# Mutating a minibinder against a ModE family regulator

The target was a molybdenum-binding transcriptional regulator of the ModE family from Paracoccus.

Target sequence: MTLASRRKAIEDERMSDDPRLSLRLHFAQGLTFGRGKADLLQAIADEGSISAAGRAMDMSYRRAWALVEEMNLAFTEPLVDSARGGSGGGGAHLTARGEQVLRDYRALEAVLRHQGEPHLASLRAGLKPAPPAPEASADDAPQTASQTAPQTVVSGEK

Starting binder sequence: MSEERLRAIKRYIRARLREELEEMKELMRKLIRGYPPEERKKRIRKVAKHWLEGTWEEFKRKYSPYISEEELREIYEEYKRGVEEIKEEFLAQ

This is the structural model for those sequences.
């Protein structure tokens, strides 16, 4: 196998979403910041309100509001400005600090995926073959027991 | 729908809502840490005020396929009482 062939195989693995990566930052100040908070900031920028951003993420208004409040209090400047809307889920946008935080987090994600690919490839090469695809279930609606795994709560990013 | 299935659905919804009340407490602890009493009270009241905003409409959208509105309302009233109890607990600190 030539060096060019090895290089191409590594590049093909990097173009894959396998494995899915999850970056969570645990700051000494107590803030945990991960993909959920970054995605919420992005959704607020895209949708123009906390309420609409919550709907776009299948997240209740209260959870979206709570995440925004946590972030606004954690940083020296607020990340989200919603002062014009009065009460409730009125208009909102990222502040300059909110835009910077989102950019910095996304840049870290990119560094991790790009620079980490040799290690991801090494880990992947050691795994047993993938099991057969799980049987699709048309009956995924909730019925009884709380078998549905809760989604990772963005407020509980660990 | 059978009564057995209805009881299971109600149990599931109540379990999810108890988890959300625990998240509310966690948020309150984070937001009041290190602040003087008047600022803590302001933040506690703010969380309680916003916690229920829009929640009934979201509950109807999420659970109406599985449970009647009347029965969902009963569970929602329990949840509202839980929110009020948490608010009062934190204000009393």
């Amino acid at each position: 196998m030539t060096l060019a062939s090895r290089r191409k195989a590594i590049e093909d693995e990097r173009m894959s979403d396998d494995p899915r990566l999850s970056l969570r930052l645990h700051f000494a100040q107590g803030l945990t910041f991960g993909r959920g908070k970054a995605d919420l900031l992005q959704a607020i920028a895209d949708e123009g309100s906390i309420s609409a951003a919550g709907r776009a993420m299948d997240m209740s208004y209260r959870r979206a509001w709570a995440l925004v409040e946590e972030m606004n209090l954690a940083f020296t400047e607020p990340l989200v400005d919603s002062a014009r809307g009065g009460s409730g889920g009125g208009g909102a946008h990222l502040t300059a600090r909110g835009e910077q935080v989102l950019r910095d987090y996304r840049a870290l994600e990119a560094v991790l995926r790009h620079q980490g690919e040799p290690h991801l490839a090494s880990l992947r090469a050691g795994l047993k073959p993938a099991p057969p695809a799980p049987e699709a279930s048309a009956d995924d609606a909730p019925q009884t027991a709380s078998q549905t795994a809760p989604q990772t709560v963005v407020s509980g990013e660990k | 729908m059978s009564e057995e299935r209805l009881r299971a659905i109600k149990r599931y919804i109540r379990a999810r809502l108890r988890e959300e009340l625990e998240e509310m407490k966690e948020l309150m602890r984070k937001l009041i840490r290190g602040y003087p009493p008047e600022e803590r009270k302001k933040r506690i009241r703010k969380v309680a005020k916003h916690w229920l905003e829009g929640t009934w409409e979201e509950f109807k959208r999420k659970y109406s396929p599985y449970i009647s509105e009347e029965e969902l309302r009963e569970i929602y009233e329990e949840y509202k009482r839980g929110v009020e109890e948490i608010k009062e607990e934190f204000l009393a600190q």

All structures and outcomes described here came from a prediction model rather than from measurement, and real binding may differ.

## Arginine 5 to asparagine and valine 47 to glutamate

In the starting binder, Arg5 in helix 1 had no consistent target contact, while Val47 in helix 2 rested against the target's Trp65. Mutating them to asparagine and glutamate gave a variant that ranked worse, leaving the starting design as the current lead. The variant could not be placed reliably on the target. A charge beside the tryptophan ring may have been unfavorable, but neither mutation was tested alone.

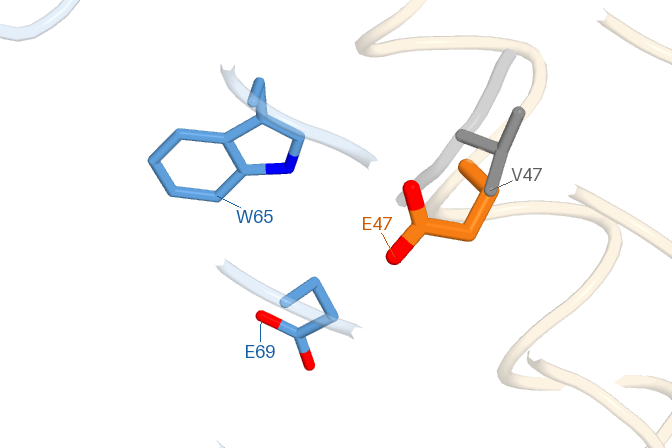
Binder valine 47 (gray, old) to glutamate (orange, new), with the target's Trp65 and Glu69 in blue. Throughout, dashed lines are the polar contacts of just the one model drawn; a bond that most other predictions lack is treated as absent in the text.

## Phenylalanine 59 to tyrosine

This mutation added a hydroxyl to the binder's Phe59, in helix 3, which only grazed the target's Arg62. The variant ranked far better and became the current lead. Tyr59 still hardly reached Arg62, so the benefit was probably indirect. As the binder shifted, its His50 gained hydrogen bonds to the target's Tyr61 and Trp65, and its Thr55 settled against Arg62, although its Glu58 lost a hydrogen bond to the Tyr61 backbone.

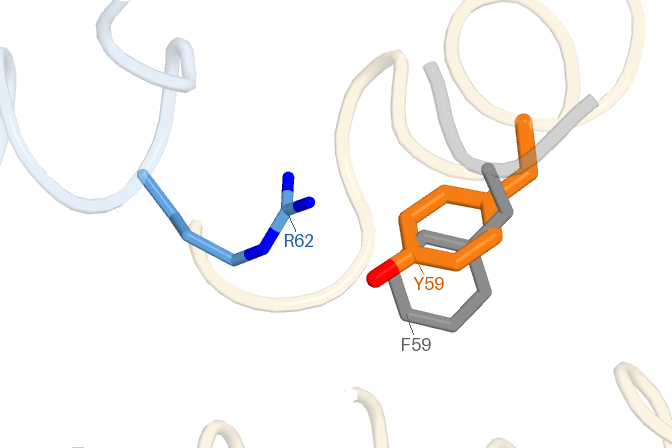
Binder phenylalanine 59 to tyrosine, with the target's Arg62.

## Threonine 55 to alanine

Thr55, in binder helix 3, both touched and hydrogen-bonded to the target's Arg62. Trimming it to alanine was predicted to be harmful, and threonine stayed. Ala55 scarcely met the arginine, and the binder's His50 lost its hydrogen bond to target Trp65. The position likely needed the hydroxyl and modest bulk that alanine lacks.

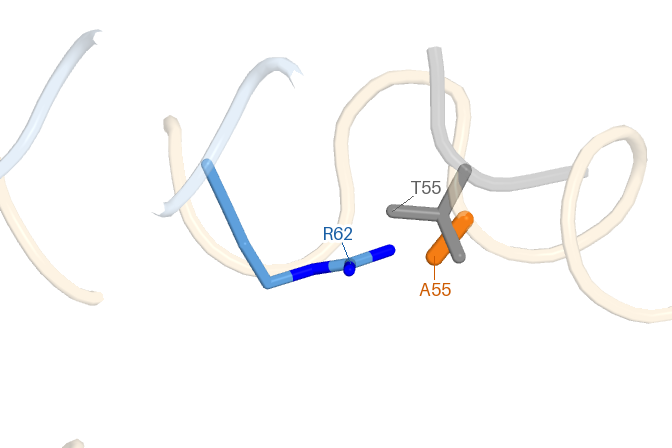
Binder threonine 55 to alanine, with the target's Arg62.

## Lysine 30 to leucine and glutamate 53 to lysine

The binder's Lys30, in helix 1, formed a salt bridge with target Glu70, and its loop residue Glu53 lay against target Tyr61. With leucine and lysine in their places, the design was expected to be a much weaker binder and was dropped. Both new side chains touched the same partners, but the salt bridge vanished, as did the hydrogen bond from binder Thr55 to target Arg62. Either loss could have contributed.

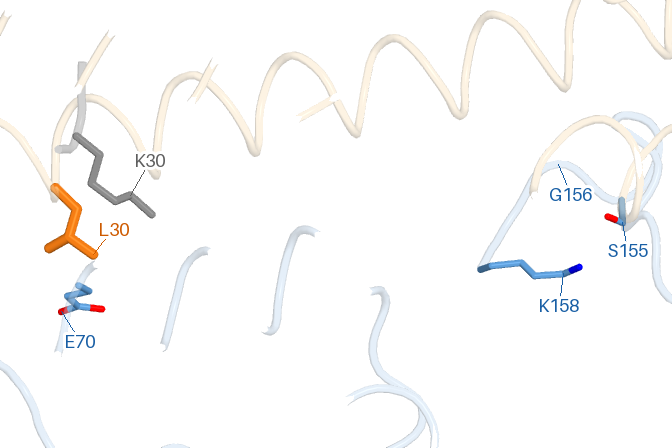
Binder lysine 30 to leucine, with target residues including Glu70.

## Valine 47 to phenylalanine and glutamate 53 to tryptophan

Aromatic rings replaced the binder's Val47 and Glu53, which had contacted the target's Trp65 and Tyr61, respectively. The result ranked far worse than the current lead. Both contacts survived, and Trp53 also reached target Gly89 and hydrogen-bonded to the backbone of target Ser87. However, the binder moved, losing packing at its Leu27, Lys46 and Thr55. The combined bulk may have disturbed the wider fit.

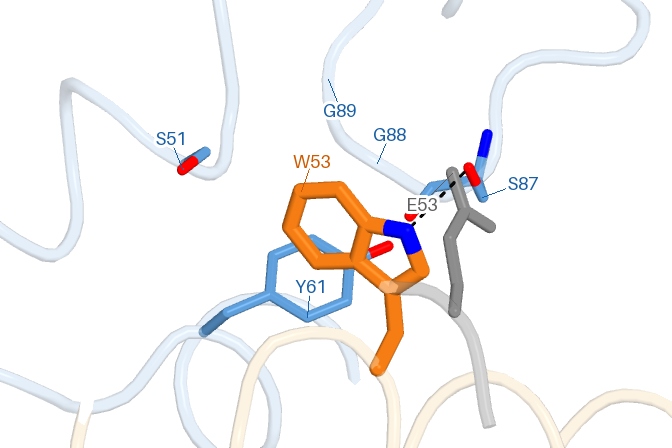
Binder glutamate 53 to tryptophan, with the target's Tyr61, Ser87 and Gly89.

## Proline 37 to glutamate and valine 47 to isoleucine

Both mutations fell in binder helix 2, where Pro37 had no lasting target contact and Val47 met the target's Trp65. Together they were predicted to be helpful, and both entered the current lead. Glu37 found no regular partner, Ile47 stayed on Trp65, and binder Lys30 now packed against target Glu70. Isoleucine's extra carbon may have improved the fit, or removing proline may have changed the helix; the pair left this unresolved.

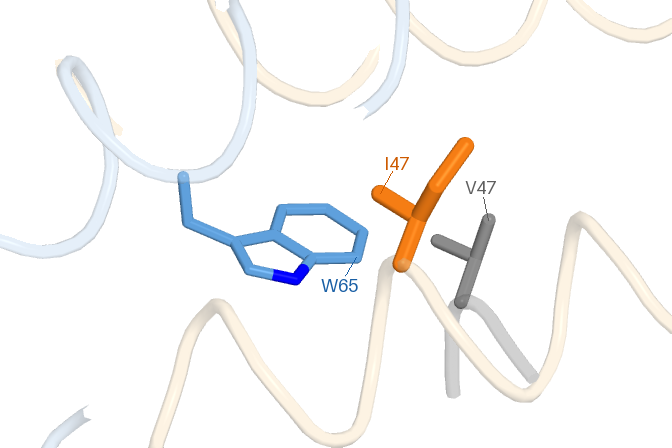
Binder valine 47 to isoleucine, with the target's Trp65.

## Histidine 50 to proline and glutamate 53 to glutamine

His50, in binder helix 2, hydrogen-bonded to the target's Tyr61 and leaned on its Trp65. Binder Glu53 now touched target Tyr61 and Ser87 and hydrogen-bonded to the Gly88 backbone. Substituting proline and glutamine made a far poorer predicted binder, and neither was kept. Pro50 contacted the target's Tyr61, Arg62 and Trp65 without the hydrogen bond, while Gln53 disengaged. Proline, which lacks a backbone amide hydrogen, may also have strained the helix.

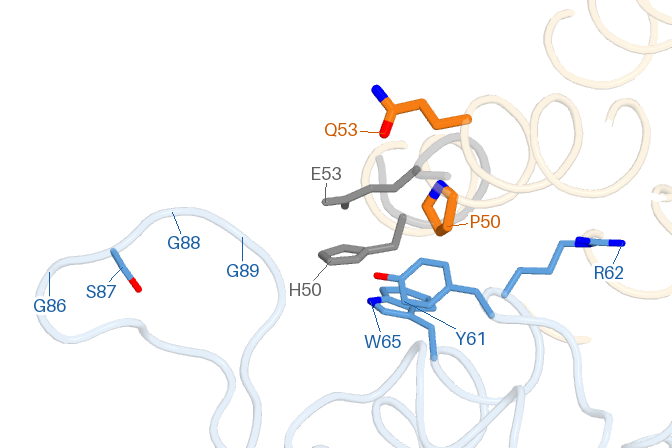
Binder histidine 50 to proline and glutamate 53 to glutamine, with the target's Tyr61, Arg62, Trp65 and Gly86 through Gly89.

## Glutamate 53 to leucine

Here leucine alone replaced the binder's Glu53, the loop residue contacting target Tyr61, Ser87 and Gly88. This variant was expected to be a stronger binder and took over as the current lead. Leu53 kept only the Tyr61 contact, and binder Lys30 lost its packing against target Glu70. A nonpolar side chain beside the aromatic ring apparently outweighed the lost backbone hydrogen bond.

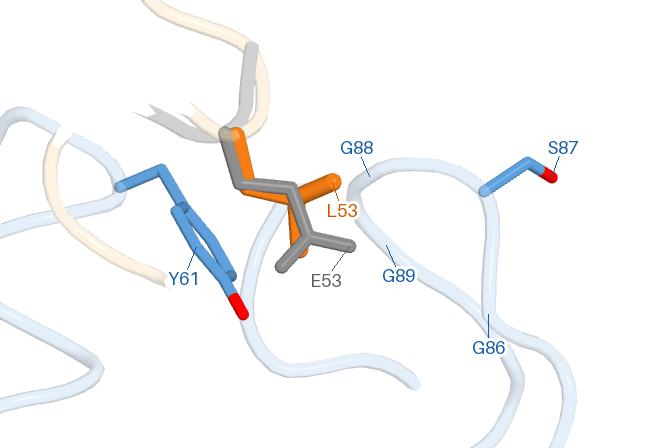
Binder glutamate 53 to leucine, with the target's Tyr61 and Gly86 through Gly89.

## Tryptophan 51 to tyrosine

Trp51, in binder helix 2, spanned the target's Arg62, Trp65 and Ala66. The tyrosine variant ranked worse, so tryptophan remained. Tyr51 reached only Arg62, suggesting that a single ring was too small to cover this patch.

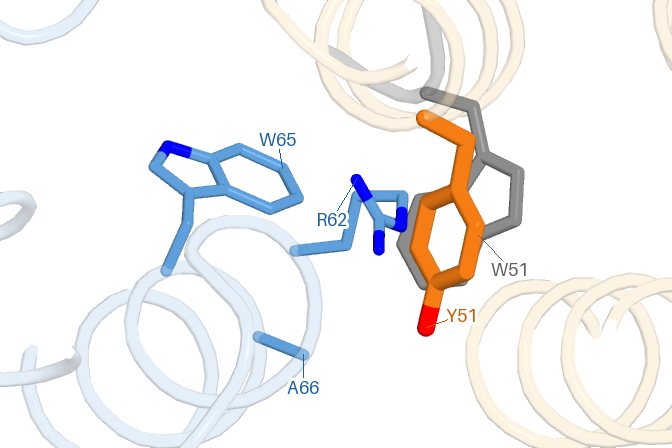
Binder tryptophan 51 to tyrosine, with the target's Arg62, Trp65 and Ala66.

## Tyrosine 35 to phenylalanine

The binder's Tyr35 sat in a loop without a persistent target contact. Removing its hydroxyl was predicted to be harmful, and the current lead stood. Phe35 gained a contact with target Leu73, but the binder shifted and its Arg43, Lys46 and Trp51 lost packing against the target's Leu73, Glu69 and Trp65, respectively. The new hydrophobic contact seemingly cost more than it returned.

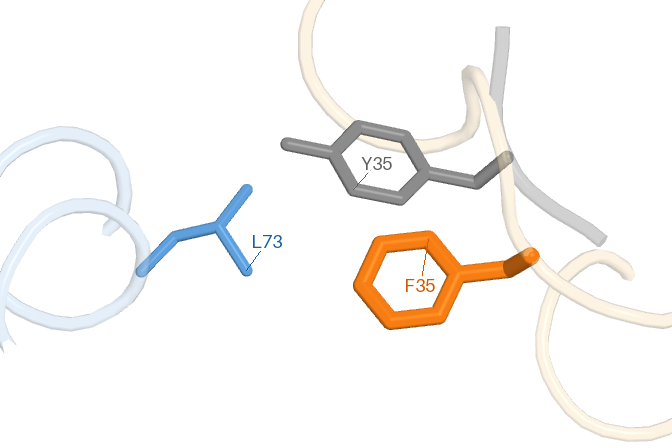
Binder tyrosine 35 to phenylalanine, with the target's Leu73.

## Lysine 46 to arginine

Lys46, in binder helix 2, lay along the target's Trp65 and Glu69 and formed a salt bridge with the latter. Arginine here gave a poorer predicted binder and was not retained. Arg46 preserved all those interactions, so its own contacts did not explain the result. Its broader tip may have caused the accompanying shift, which took binder Trp51 off Trp65.

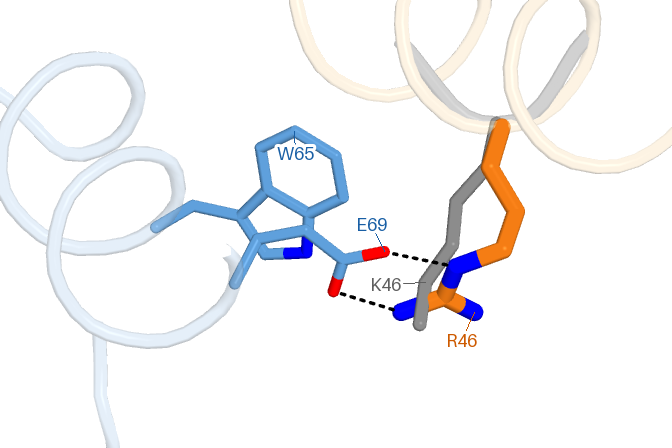
Binder lysine 46 to arginine, with the target's Trp65 and Glu69 and the old binder overlaid on the new pose.

## Glutamate 20 to arginine and tyrosine 79 to alanine

The binder's Glu20, in helix 1, formed a salt bridge with target Arg62, which binder Tyr79 in helix 4 only brushed. With arginine and alanine at these positions, the variant ranked far worse and was discarded. Arg20 put a positive charge beside Arg62, and Ala79 had no stable contact. Some new contacts formed elsewhere, but the binder's Trp51 and Leu53 both lost packing. Charge repulsion was a plausible cause, though removing the tyrosine ring may also have mattered.

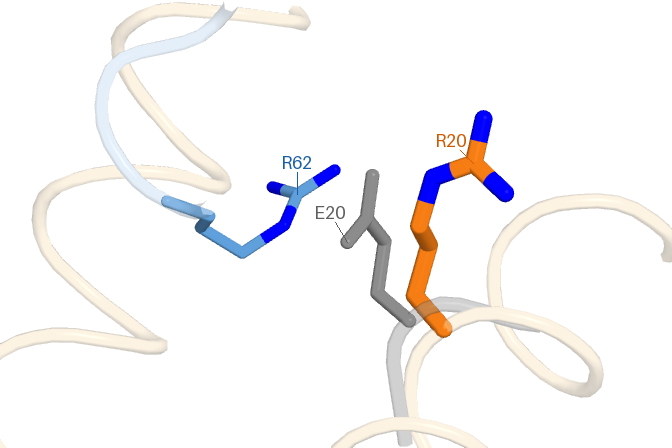
Binder glutamate 20 to arginine, with the target's Arg62 and the old binder overlaid on the new pose.

## Lysine 46 to arginine and leucine 53 to phenylalanine

This variant mutated binder Lys46, partner of target Trp65 and Glu69, along with binder Leu53, partner of target Tyr61. It was expected to be a much weaker binder than the current lead. Arg46 kept its contacts, and Phe53 extended from Tyr61 to the target's Ser87 through Gly89, but the binder's His50 and Thr55 each lost a hydrogen bond. Because Arg46 alone had cost less, phenylalanine probably added to the harm in this pairing.

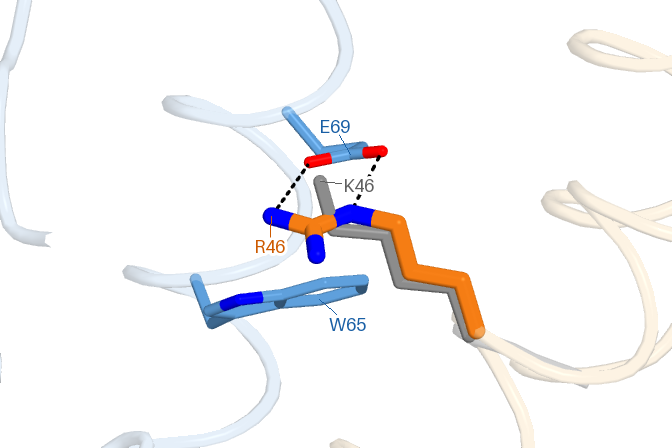
Binder lysine 46 to arginine beside the target's Trp65 and Glu69, with the old binder superposed on the new pose.

## Leucine 53 to glutamate and glutamate 58 to aspartate

Binder Leu53, resting on target Tyr61, reverted to glutamate, while binder Glu58 in helix 3, salt-bridged to target Arg62, was shortened by one carbon. The pair was predicted to be very harmful and was left behind. Glu53 touched Tyr61 and hydrogen-bonded to the target backbone at Gly88 and Gly89. However, Asp58 lost the salt bridge, probably for lack of reach, and binder Thr55 lost its hydrogen bond to Arg62. Both mutations may have contributed.

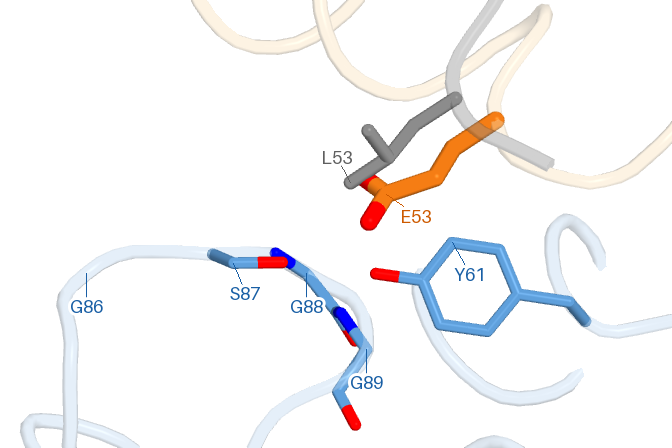
Binder leucine 53 to glutamate, with the target's Tyr61, Gly88 and Gly89.

## Isoleucine 47 to threonine

Ile47, in binder helix 2, sat against the target's Trp65. Threonine made a far poorer predicted binder, so isoleucine stayed. Thr47 still touched Trp65, but the binder moved, its Lys46 and Trp51 lost packing, and its Thr55 no longer hydrogen-bonded to target Arg62. A smaller, polar side chain likely suited the tryptophan ring less well.

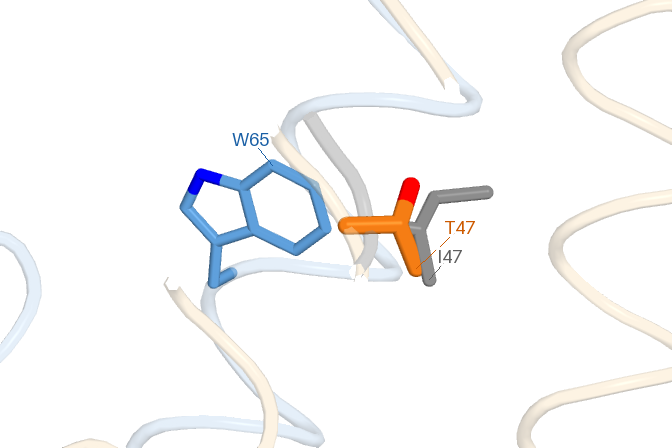
Binder isoleucine 47 to threonine, with the target's Trp65.

## The final design

The best design carried proline 37 to glutamate, valine 47 to isoleucine, glutamate 53 to leucine and phenylalanine 59 to tyrosine. It ranked far better than the start, and its interface was predicted with confidence.

Final binder sequence: MSEERLRAIKRYIRARLREELEEMKELMRKLIRGYPEEERKKRIRKIAKHWLLGTWEEYKRKYSPYISEEELREIYEEYKRGVEEIKEEFLAQ

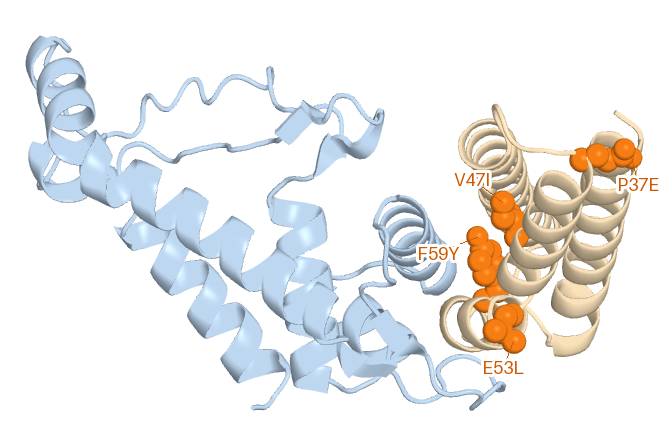
The final complex, with the target pale blue, the binder pale orange and side chains that differ from the start as orange spheres.

## What the predictions favored

The interface centered on the target's Tyr61, Arg62 and Trp65. Around Arg62, the predictions favored binder glutamates at 20 and 58 and a hydrogen-bonding threonine at 55, with tyrosine at 59 seemingly helping indirectly. The target's two aromatic rings were best served by medium-sized aliphatic side chains at binder positions 47 and 53, a hydrogen-bonding histidine at 50 and a broad tryptophan at 51. Farther along the target helix, binder lysines at 46 and 30 paired with Glu69 and Glu70.

The predictions disfavored shrinking binder position 51 or 55, a polar residue at 47, arginine at 46 and phenylalanine at 35. Paired mutations also cautioned, less conclusively, against positive charge at 20, leucine at 30, proline at 50, aspartate at 58 and aromatics at 47 or 53. New contacts at the edge were not rewarded when those around the target's Arg62 and Trp65 were disturbed.